The target is a DUF7683 domain-containing protein from Cyanobacteriota. Its binding site spans several strands and neighbouring loops, where exposed aromatic side chains lie among many acidic ones.

Target sequence: MITHQPLVQRVIRWYDKYGDDFIGEKVLEDVNLSHLQSLFKVESINPMYDCYLIECTEQKKYLENTFSLEIYTDLYDYFIECDAI

The starting design is a helical minibinder of 88 residues: MSKEDRRLFAIILRMFTNMARQLEFIIASAGDKVKEELEAFNKEIKANAEKLKVALEEDIELDVDAVKEEFKKSKEILREIFKYLENN

Backbone model:
């Protein structure tokens, strides 16, 4: 059976805290959606096509460790975003 | 506006901008009947984003609680749209 879910790519993007300036992005490989849903406290039926701000230490640590990132929430606002591909 | 308000509005602006992008993907695949309603909602989302963008650029004071409430309502509506699409 062929699934009809769209092909998507998860990306972390970060922006200046006080304006509209895009700073950087990195594609997230091999994302575990169920864990991401738990981490951001969204329902299992929510495919997380929205954007999600990184707000707490748990989110920061998981993303840093899992995707080999350095996240500087003091300097930038980081969002988990979703692109169609 | 205060530094604190500026930061909040920048965050909400980013979220509205992302919602508009998500809605454009949904609209592209929607049937004719639903498409008109989705386009109207997306126009409202883009208007909210523009209002915040102008406020940041021109240092305009906005009612913080009103901005928060409008964002909350929009996010709830988008969530309901996704639930509808998954059931069809």

All structures and outcomes here are model predictions, so experiments might show different effects on binding.

The binder's first helix makes most of the initial contact, running from the target's Tyr18 loop across Leu53, Phe79 and Cys51 to Tyr49 and Ala84. Its third helix reaches the target's Glu43 and Tyr49. Each variant carries one or more swaps in the binder and is compared with the reference, the best design so far, which at first is the starting design.

I11T gives a poorer predicted binder. In the reference, the binder's Ile11 sits in the first helix and packs against the target's Leu53 and Phe79. Threonine is also branched, but it is smaller and brings a hydroxyl to this oily patch. The model no longer places the binder with confidence, which suggests that the spot needs a close hydrophobic fit.

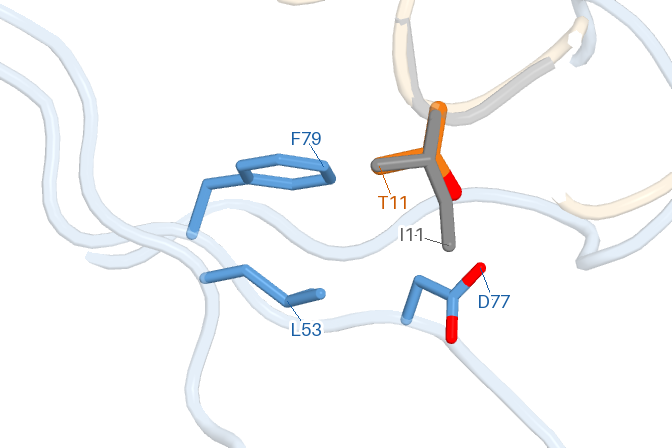
I11T laid onto the earlier design's pose, with the old side chain gray, the new one orange and the target's Leu53, Asp77 and Phe79 blue. Here and below, any dashes link polar atoms that lie close in one sampled model; a bond that most other predictions lack is treated as absent in the text.

R14L+Q22Y also makes a poorer predicted binder. The binder's Arg14 lies against the target's Tyr15 and Phe79, and holds Asp20 through a salt bridge and a backbone hydrogen bond. Leucine could supply some packing but neither polar interaction. Further along the helix, tyrosine replaces Gln22, which touches the target's Tyr49 and hydrogen-bonds to its backbone. No reliable pose emerges, and either swap could be responsible.

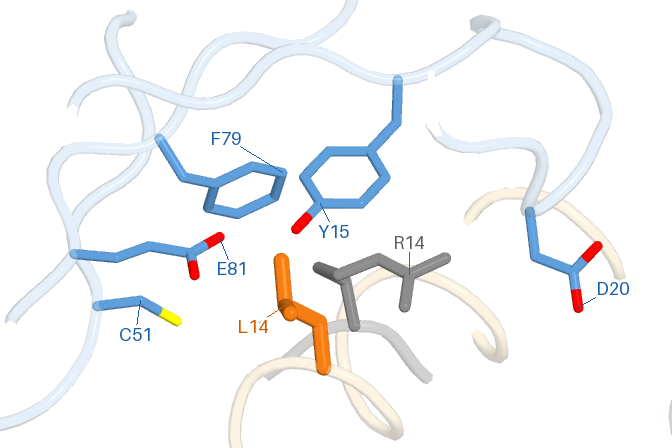
R14L with the target's Tyr15, Asp20, Cys51, Phe79 and Glu81.

With K3P+R7K, the design is a poorer predicted binder. The binder's Lys3 and Arg7 both rest on the target's Tyr18, and Arg7 pairs with Asp77 despite the like charge of the target's Lys17 nearby. Lysine keeps the charge but lacks arginine's reach and flat guanidinium group, while proline constrains the start of the helix. The pose becomes uncertain, perhaps because both swaps disturb the same loop contact.

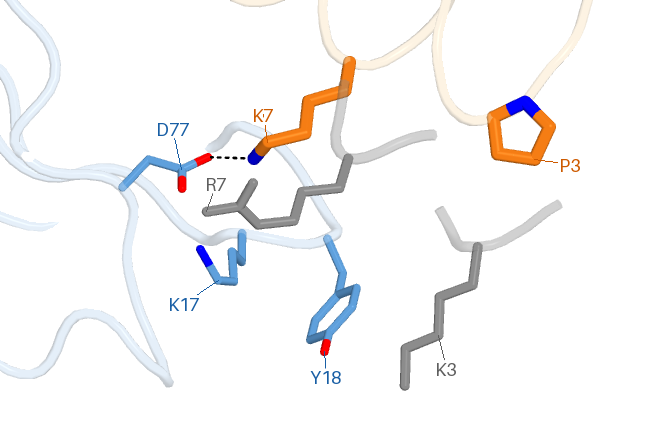
R7K and K3P with the target's Lys17, Tyr18 and Asp77.

L56R+F82M leaves predicted binding about the same. In the binder's second helix, Leu56 only grazes the target's Tyr18, whereas arginine forms a salt bridge with Asp20. In the third helix, Phe82 gives way to a methionine that contacts the target's Pro47 instead of Tyr49. The binder's Arg6 also loses its packing on the target's Tyr18. Gains and losses may cancel, and neither swap is kept.

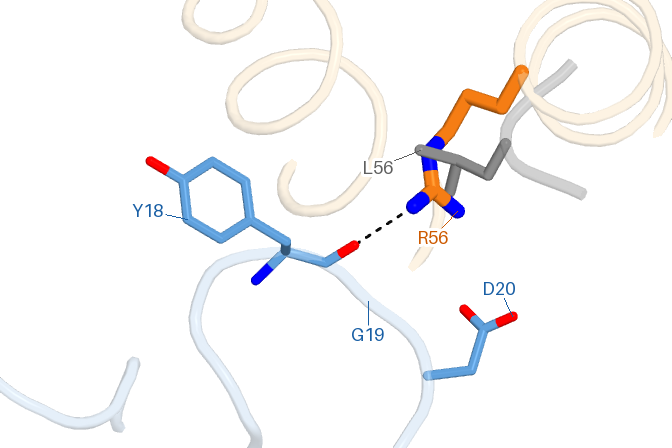
L56R with the target's Tyr18, Gly19 and Asp20.

N18Y+K75Y is neither a better nor a poorer predicted binder. The binder's Asn18 rests on the target's Cys51. Tyrosine there also reaches Asp50 and Glu81, and hydrogen-bonds to the backbones of the target's Tyr49 and Cys82. In the third helix, tyrosine turns Lys75's marginal contact with the target's Asp50 into packing and a hydrogen bond. These added contacts do not explain the flat result, and the reference stays.

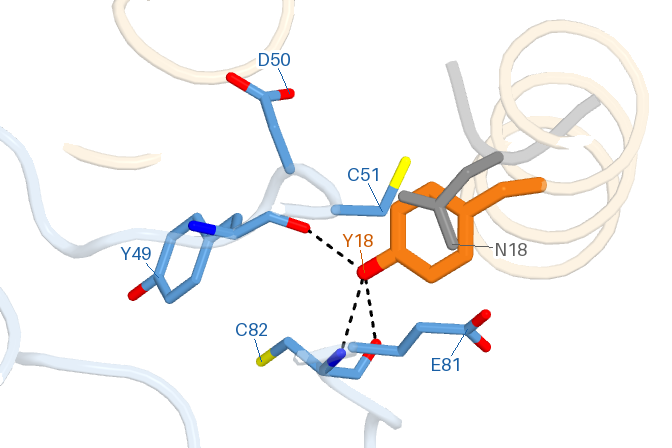
N18Y with the target's Tyr49, Asp50, Cys51, Glu81 and Cys82.

I11F+R79K yields a poorer predicted binder. Phenylalanine keeps binder position 11 hydrophobic, but its rigid ring may not fit where isoleucine meets the target's Leu53 and Phe79. Lysine shortens the binder's Arg79, the third-helix partner of the target's Glu43. Both swaps preserve the general chemistry, yet the complex cannot be modelled confidently, and their effects cannot be separated.

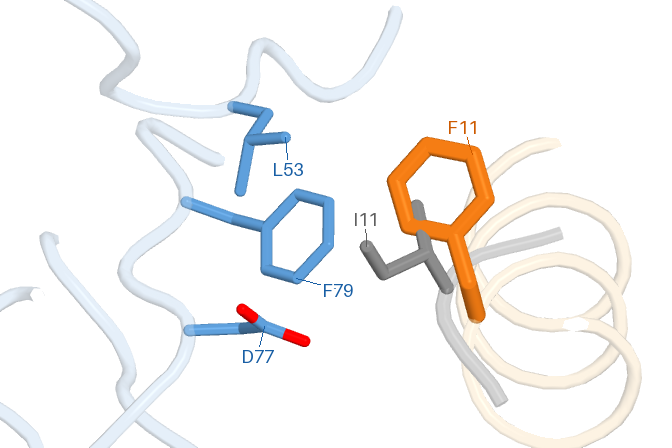
I11F with the target's Leu53, Asp77 and Phe79.

I11K, on its own, is a poorer predicted binder. It puts a flexible, charged side chain where isoleucine covers the target's Leu53 and Phe79, and no dependable pose results. Burying an amine on this patch is probably costly, even with the target's Asp77 close by. As with threonine, a single swap here is enough to unsettle the modelled complex.

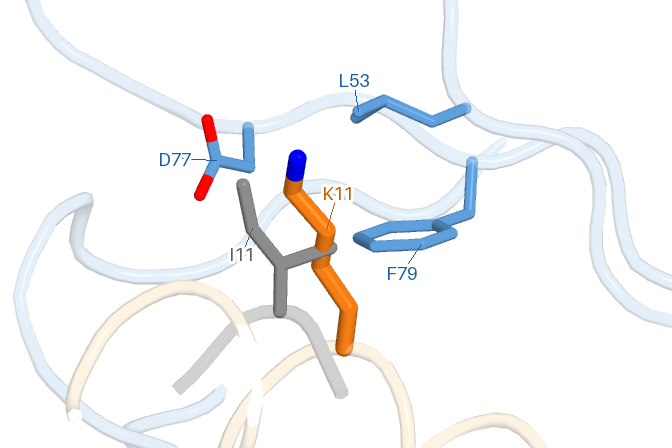
I11K with the target's Leu53, Asp77 and Phe79.

The variant R7D+R79I is a poorer predicted binder. Aspartate reverses the charge of the binder's Arg7, which faces the target's Asp77, and isoleucine removes the charge that pairs with the target's Glu43. The binder's placement is left unresolved. Giving up both salt bridges to an acidic surface is a plausible cause, though the share of each is unknown.

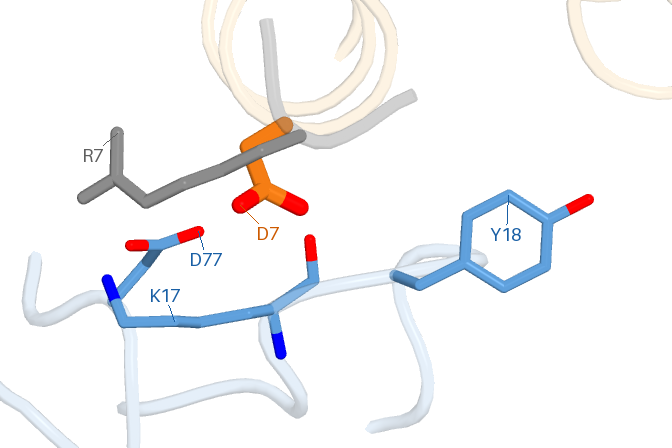
R7D with the target's Lys17, Tyr18 and Asp77.

R7D+A10L likewise produces a poorer predicted binder, with no trustworthy pose. The same charge reversal now accompanies a larger side chain at the binder's Ala10, which sits against the target's Gly19. Glycine lets a helix come close to the backbone, so leucine may crowd that loop. The aspartate alone could also account for the result.

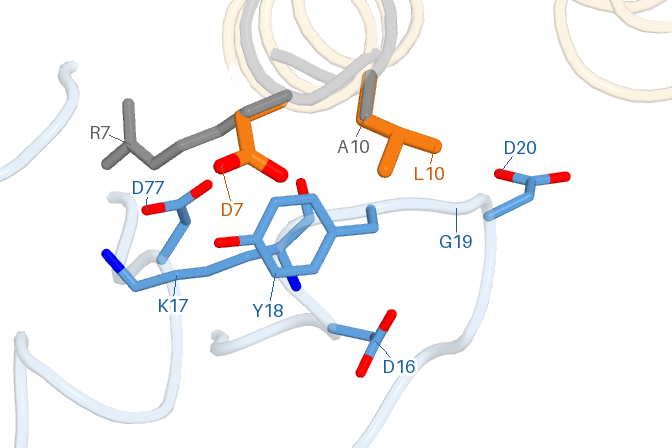
R7D and A10L laid onto the earlier design's pose, with the target's Asp16, Lys17, Tyr18, Gly19, Asp20 and Asp77.

For I11W+N18E, the outcome is a poorer predicted binder. Tryptophan is much bulkier than the isoleucine packed on the target's Leu53 and Phe79. Glutamate replaces the binder's neutral Asn18, on the target's Cys51, bringing negative charge near Asp50 and Glu81. Crowding, repulsion or both could explain why the model cannot settle on a pose.

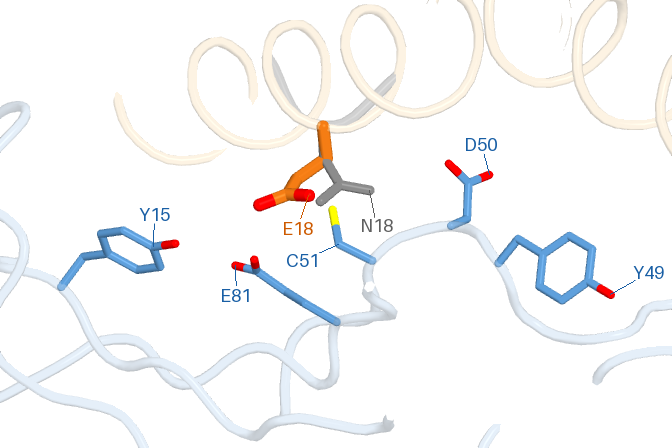
N18E laid onto the earlier design's pose, with the target's Tyr15, Tyr49, Asp50, Cys51 and Glu81.

F82Y is a better predicted binder and becomes the reference. The third-helix ring still packs on the target's Tyr49, and the binder's Asn18 gains contact with the target's Asp50. The added hydroxyl may suit the polar loop around Tyr49, but it shows no hydrogen bond to the target in this variant, so the contacts only partly explain the gain.

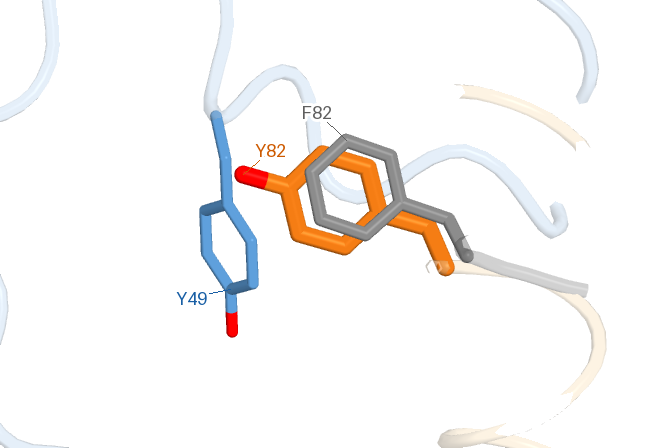
F82Y with the target's Tyr49.

R7Y+R79S makes a poorer predicted binder. Tyrosine at binder position 7 could in principle pack on the target's Tyr18, but it cannot form arginine's salt bridge with Asp77. Serine at binder position 79 is short and uncharged, a weak substitute opposite the target's Glu43. With both arginines gone, the pose is again in doubt.

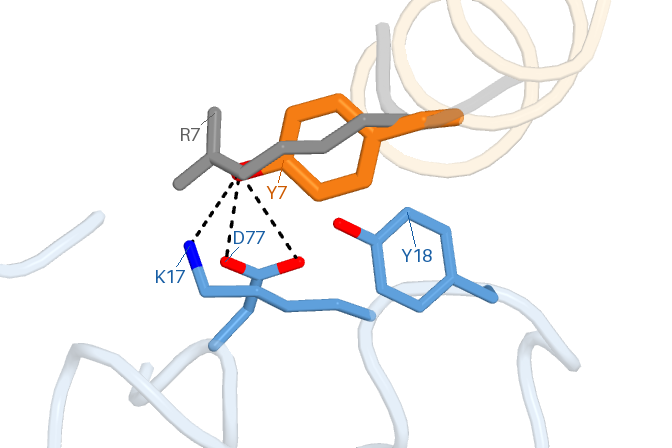
R7Y with the target's Lys17, Tyr18 and Asp77.

T17R+S29Q gives a far better predicted binder, and both swaps carry forward. The binder's Thr17 has no lasting contact with the target, whereas arginine reaches Asp20 and forms a salt bridge. Position 29, later in the same helix, makes no steady contact as either serine or glutamine.

The surrounding contacts shift too. The binder's Ala10 meets the target's Tyr18, and its Arg14 and Leu56 engage the target's Gly19 by a backbone hydrogen bond and by packing, respectively. The binder's Asn18 lets go of Asp50. A firmer hold on this acidic loop through the new arginine is the likeliest explanation, although neither swap is tested alone.

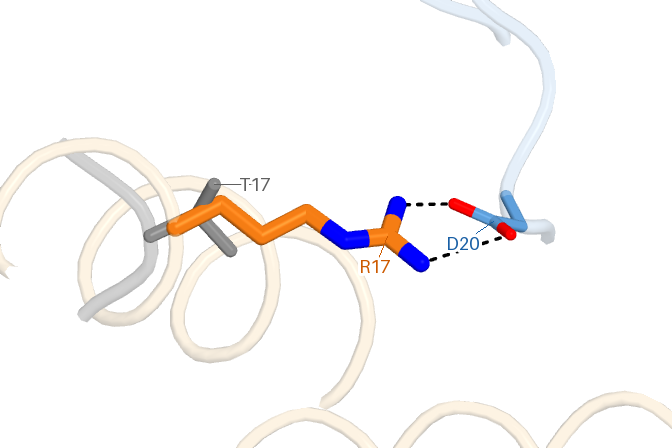
T17R with the target's Asp20.

R7K+R21H is a far poorer predicted binder. In the reference, the binder's Arg7 packs on the target's Lys17 and Tyr18 and pairs with Asp77, while its Arg21 pairs with Glu81 near the target's Arg13. Lysine changes the geometry of the first contact, and histidine, short and mostly neutral, would struggle to maintain the second. No convincing pose remains, and either swap may contribute.

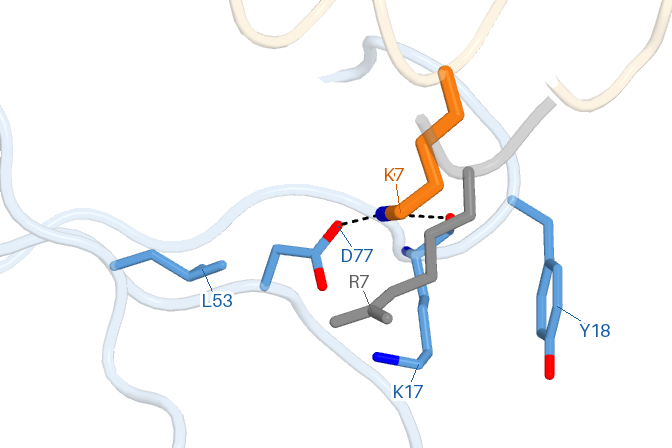
R7K with the target's Lys17, Tyr18, Leu53 and Asp77.

F25L alone makes a far poorer predicted binder. Leucine still touches the target's Ala84, as phenylalanine does, but contacts change along the interface. The binder's Ala10 and Leu56 lose the target's Tyr18 and Gly19. Its Gln22 trades a hydrogen bond with Asp50 for one with the Tyr49 backbone, and its Ile11 gains packing on the target's Leu53 and Asp77. The broad aromatic ring may help set the lie of the whole helix, though these shifts do not fully explain so large a drop.

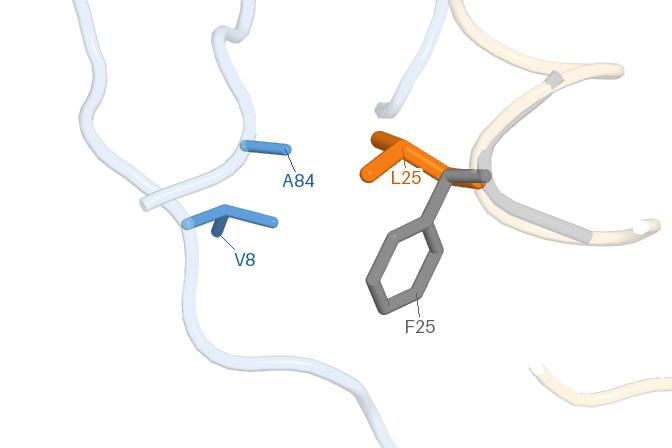
F25L, with the old binder laid onto the new pose, beside the target's Val8 and Ala84.

With M15H+R21K, the design is a far better predicted binder and takes over as the reference. The binder's Met15 packs on the target's Cys51 and Phe79, and histidine keeps only Cys51. Lysine at binder position 21 remains near the target's Arg13 but pairs with both Glu81 and Asp83, where the reference's arginine reaches only Glu81.

The binder's Asn18 regains Asp50, while its Ala10 leaves the target's Tyr18 and its Lys75 loses a salt bridge with Asp50. Lysine may fit the acidic strand better. However, the starting design's arginine also reaches both acids, and the histidine may deserve some of the credit.

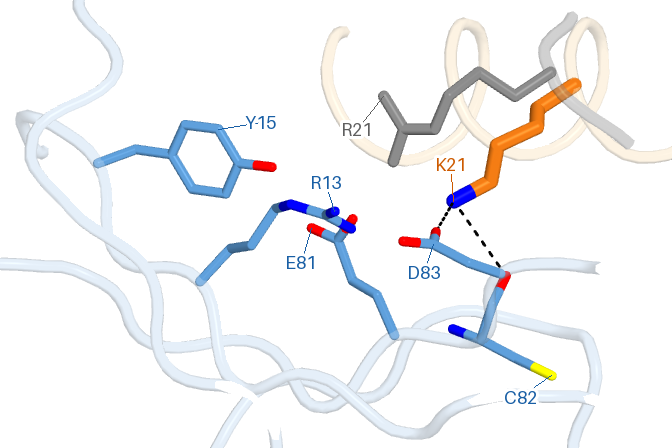
R21K with the target's Arg13, Tyr15, Glu81, Cys82 and Asp83.

Q22A+Q29H yields a better predicted binder, and both swaps are kept. Alanine at binder position 22 gives up glutamine's hydrogen bond to the target's Asp50 but still packs on Tyr49. Histidine at position 29 lies against the target's Ile2, His4 and Pro6, which glutamine does not engage.

The binder's Phe25 adds packing on the target's Val8 and Tyr49, and its Asn18 reaches Glu81. Meanwhile, the second helix's Lys53 and Leu56 lose the target's Asp20 and Gly19. The small alanine may let the first helix settle closer as histidine extends the interface, but their contributions are not separated.

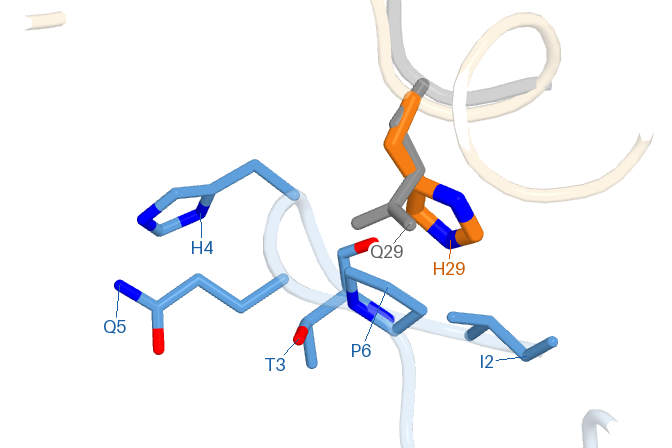
Q29H, with the old binder laid onto the new pose, beside the target's Ile2, Thr3, His4, Gln5 and Pro6.

This variant is the best design overall, a far better predicted binder than the start, with a confidently modelled interface. It carries M15H+T17R+R21K+Q22A+S29H+F82Y.

Final sequence: MSKEDRRLFAIILRHFRNMAKALEFIIAHAGDKVKEELEAFNKEIKANAEKLKVALEEDIELDVDAVKEEFKKSKEILREIYKYLENN

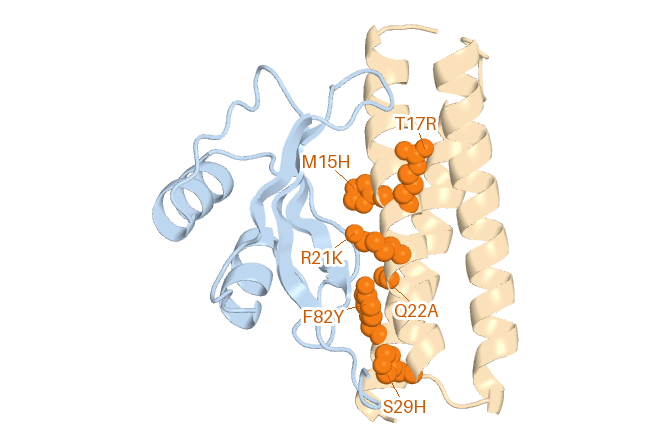
The whole final complex, with the target pale blue, the binder pale orange and the side chains that differ from the start as orange spheres.

Against this target, the predictions favor a helix with well-fitted hydrophobic anchors and positive side chains aimed at the surrounding acids. Single swaps give the clearest evidence. They favor isoleucine at binder position 11, over the target's Leu53 and Phe79, and phenylalanine at 25, which finally covers the target's Pro6, Val8, Tyr49 and Ala84. They also favor tyrosine at 82, which ends up lying along the target's Tyr49 loop and hydrogen-bonding to Asp50.

Paired swaps give less certain support to the rest. The favored binder has arginine at 7 for the target's Asp77, at 14 and 17 for Asp20, and at 79 for Glu43, with lysine at 21 for the acidic strand around Asp83. It has histidine at 15 on the target's Cys51, a small residue at 22 beside Tyr49, and histidine at 29 against the target's N-terminal segment.

The predictions argue against polar or charged side chains at binder position 11, and possibly bulky rings there, and against shrinking Phe25. They also suggest caution about replacing Arg7, even with lysine, or bringing acidic side chains up to the target's acids.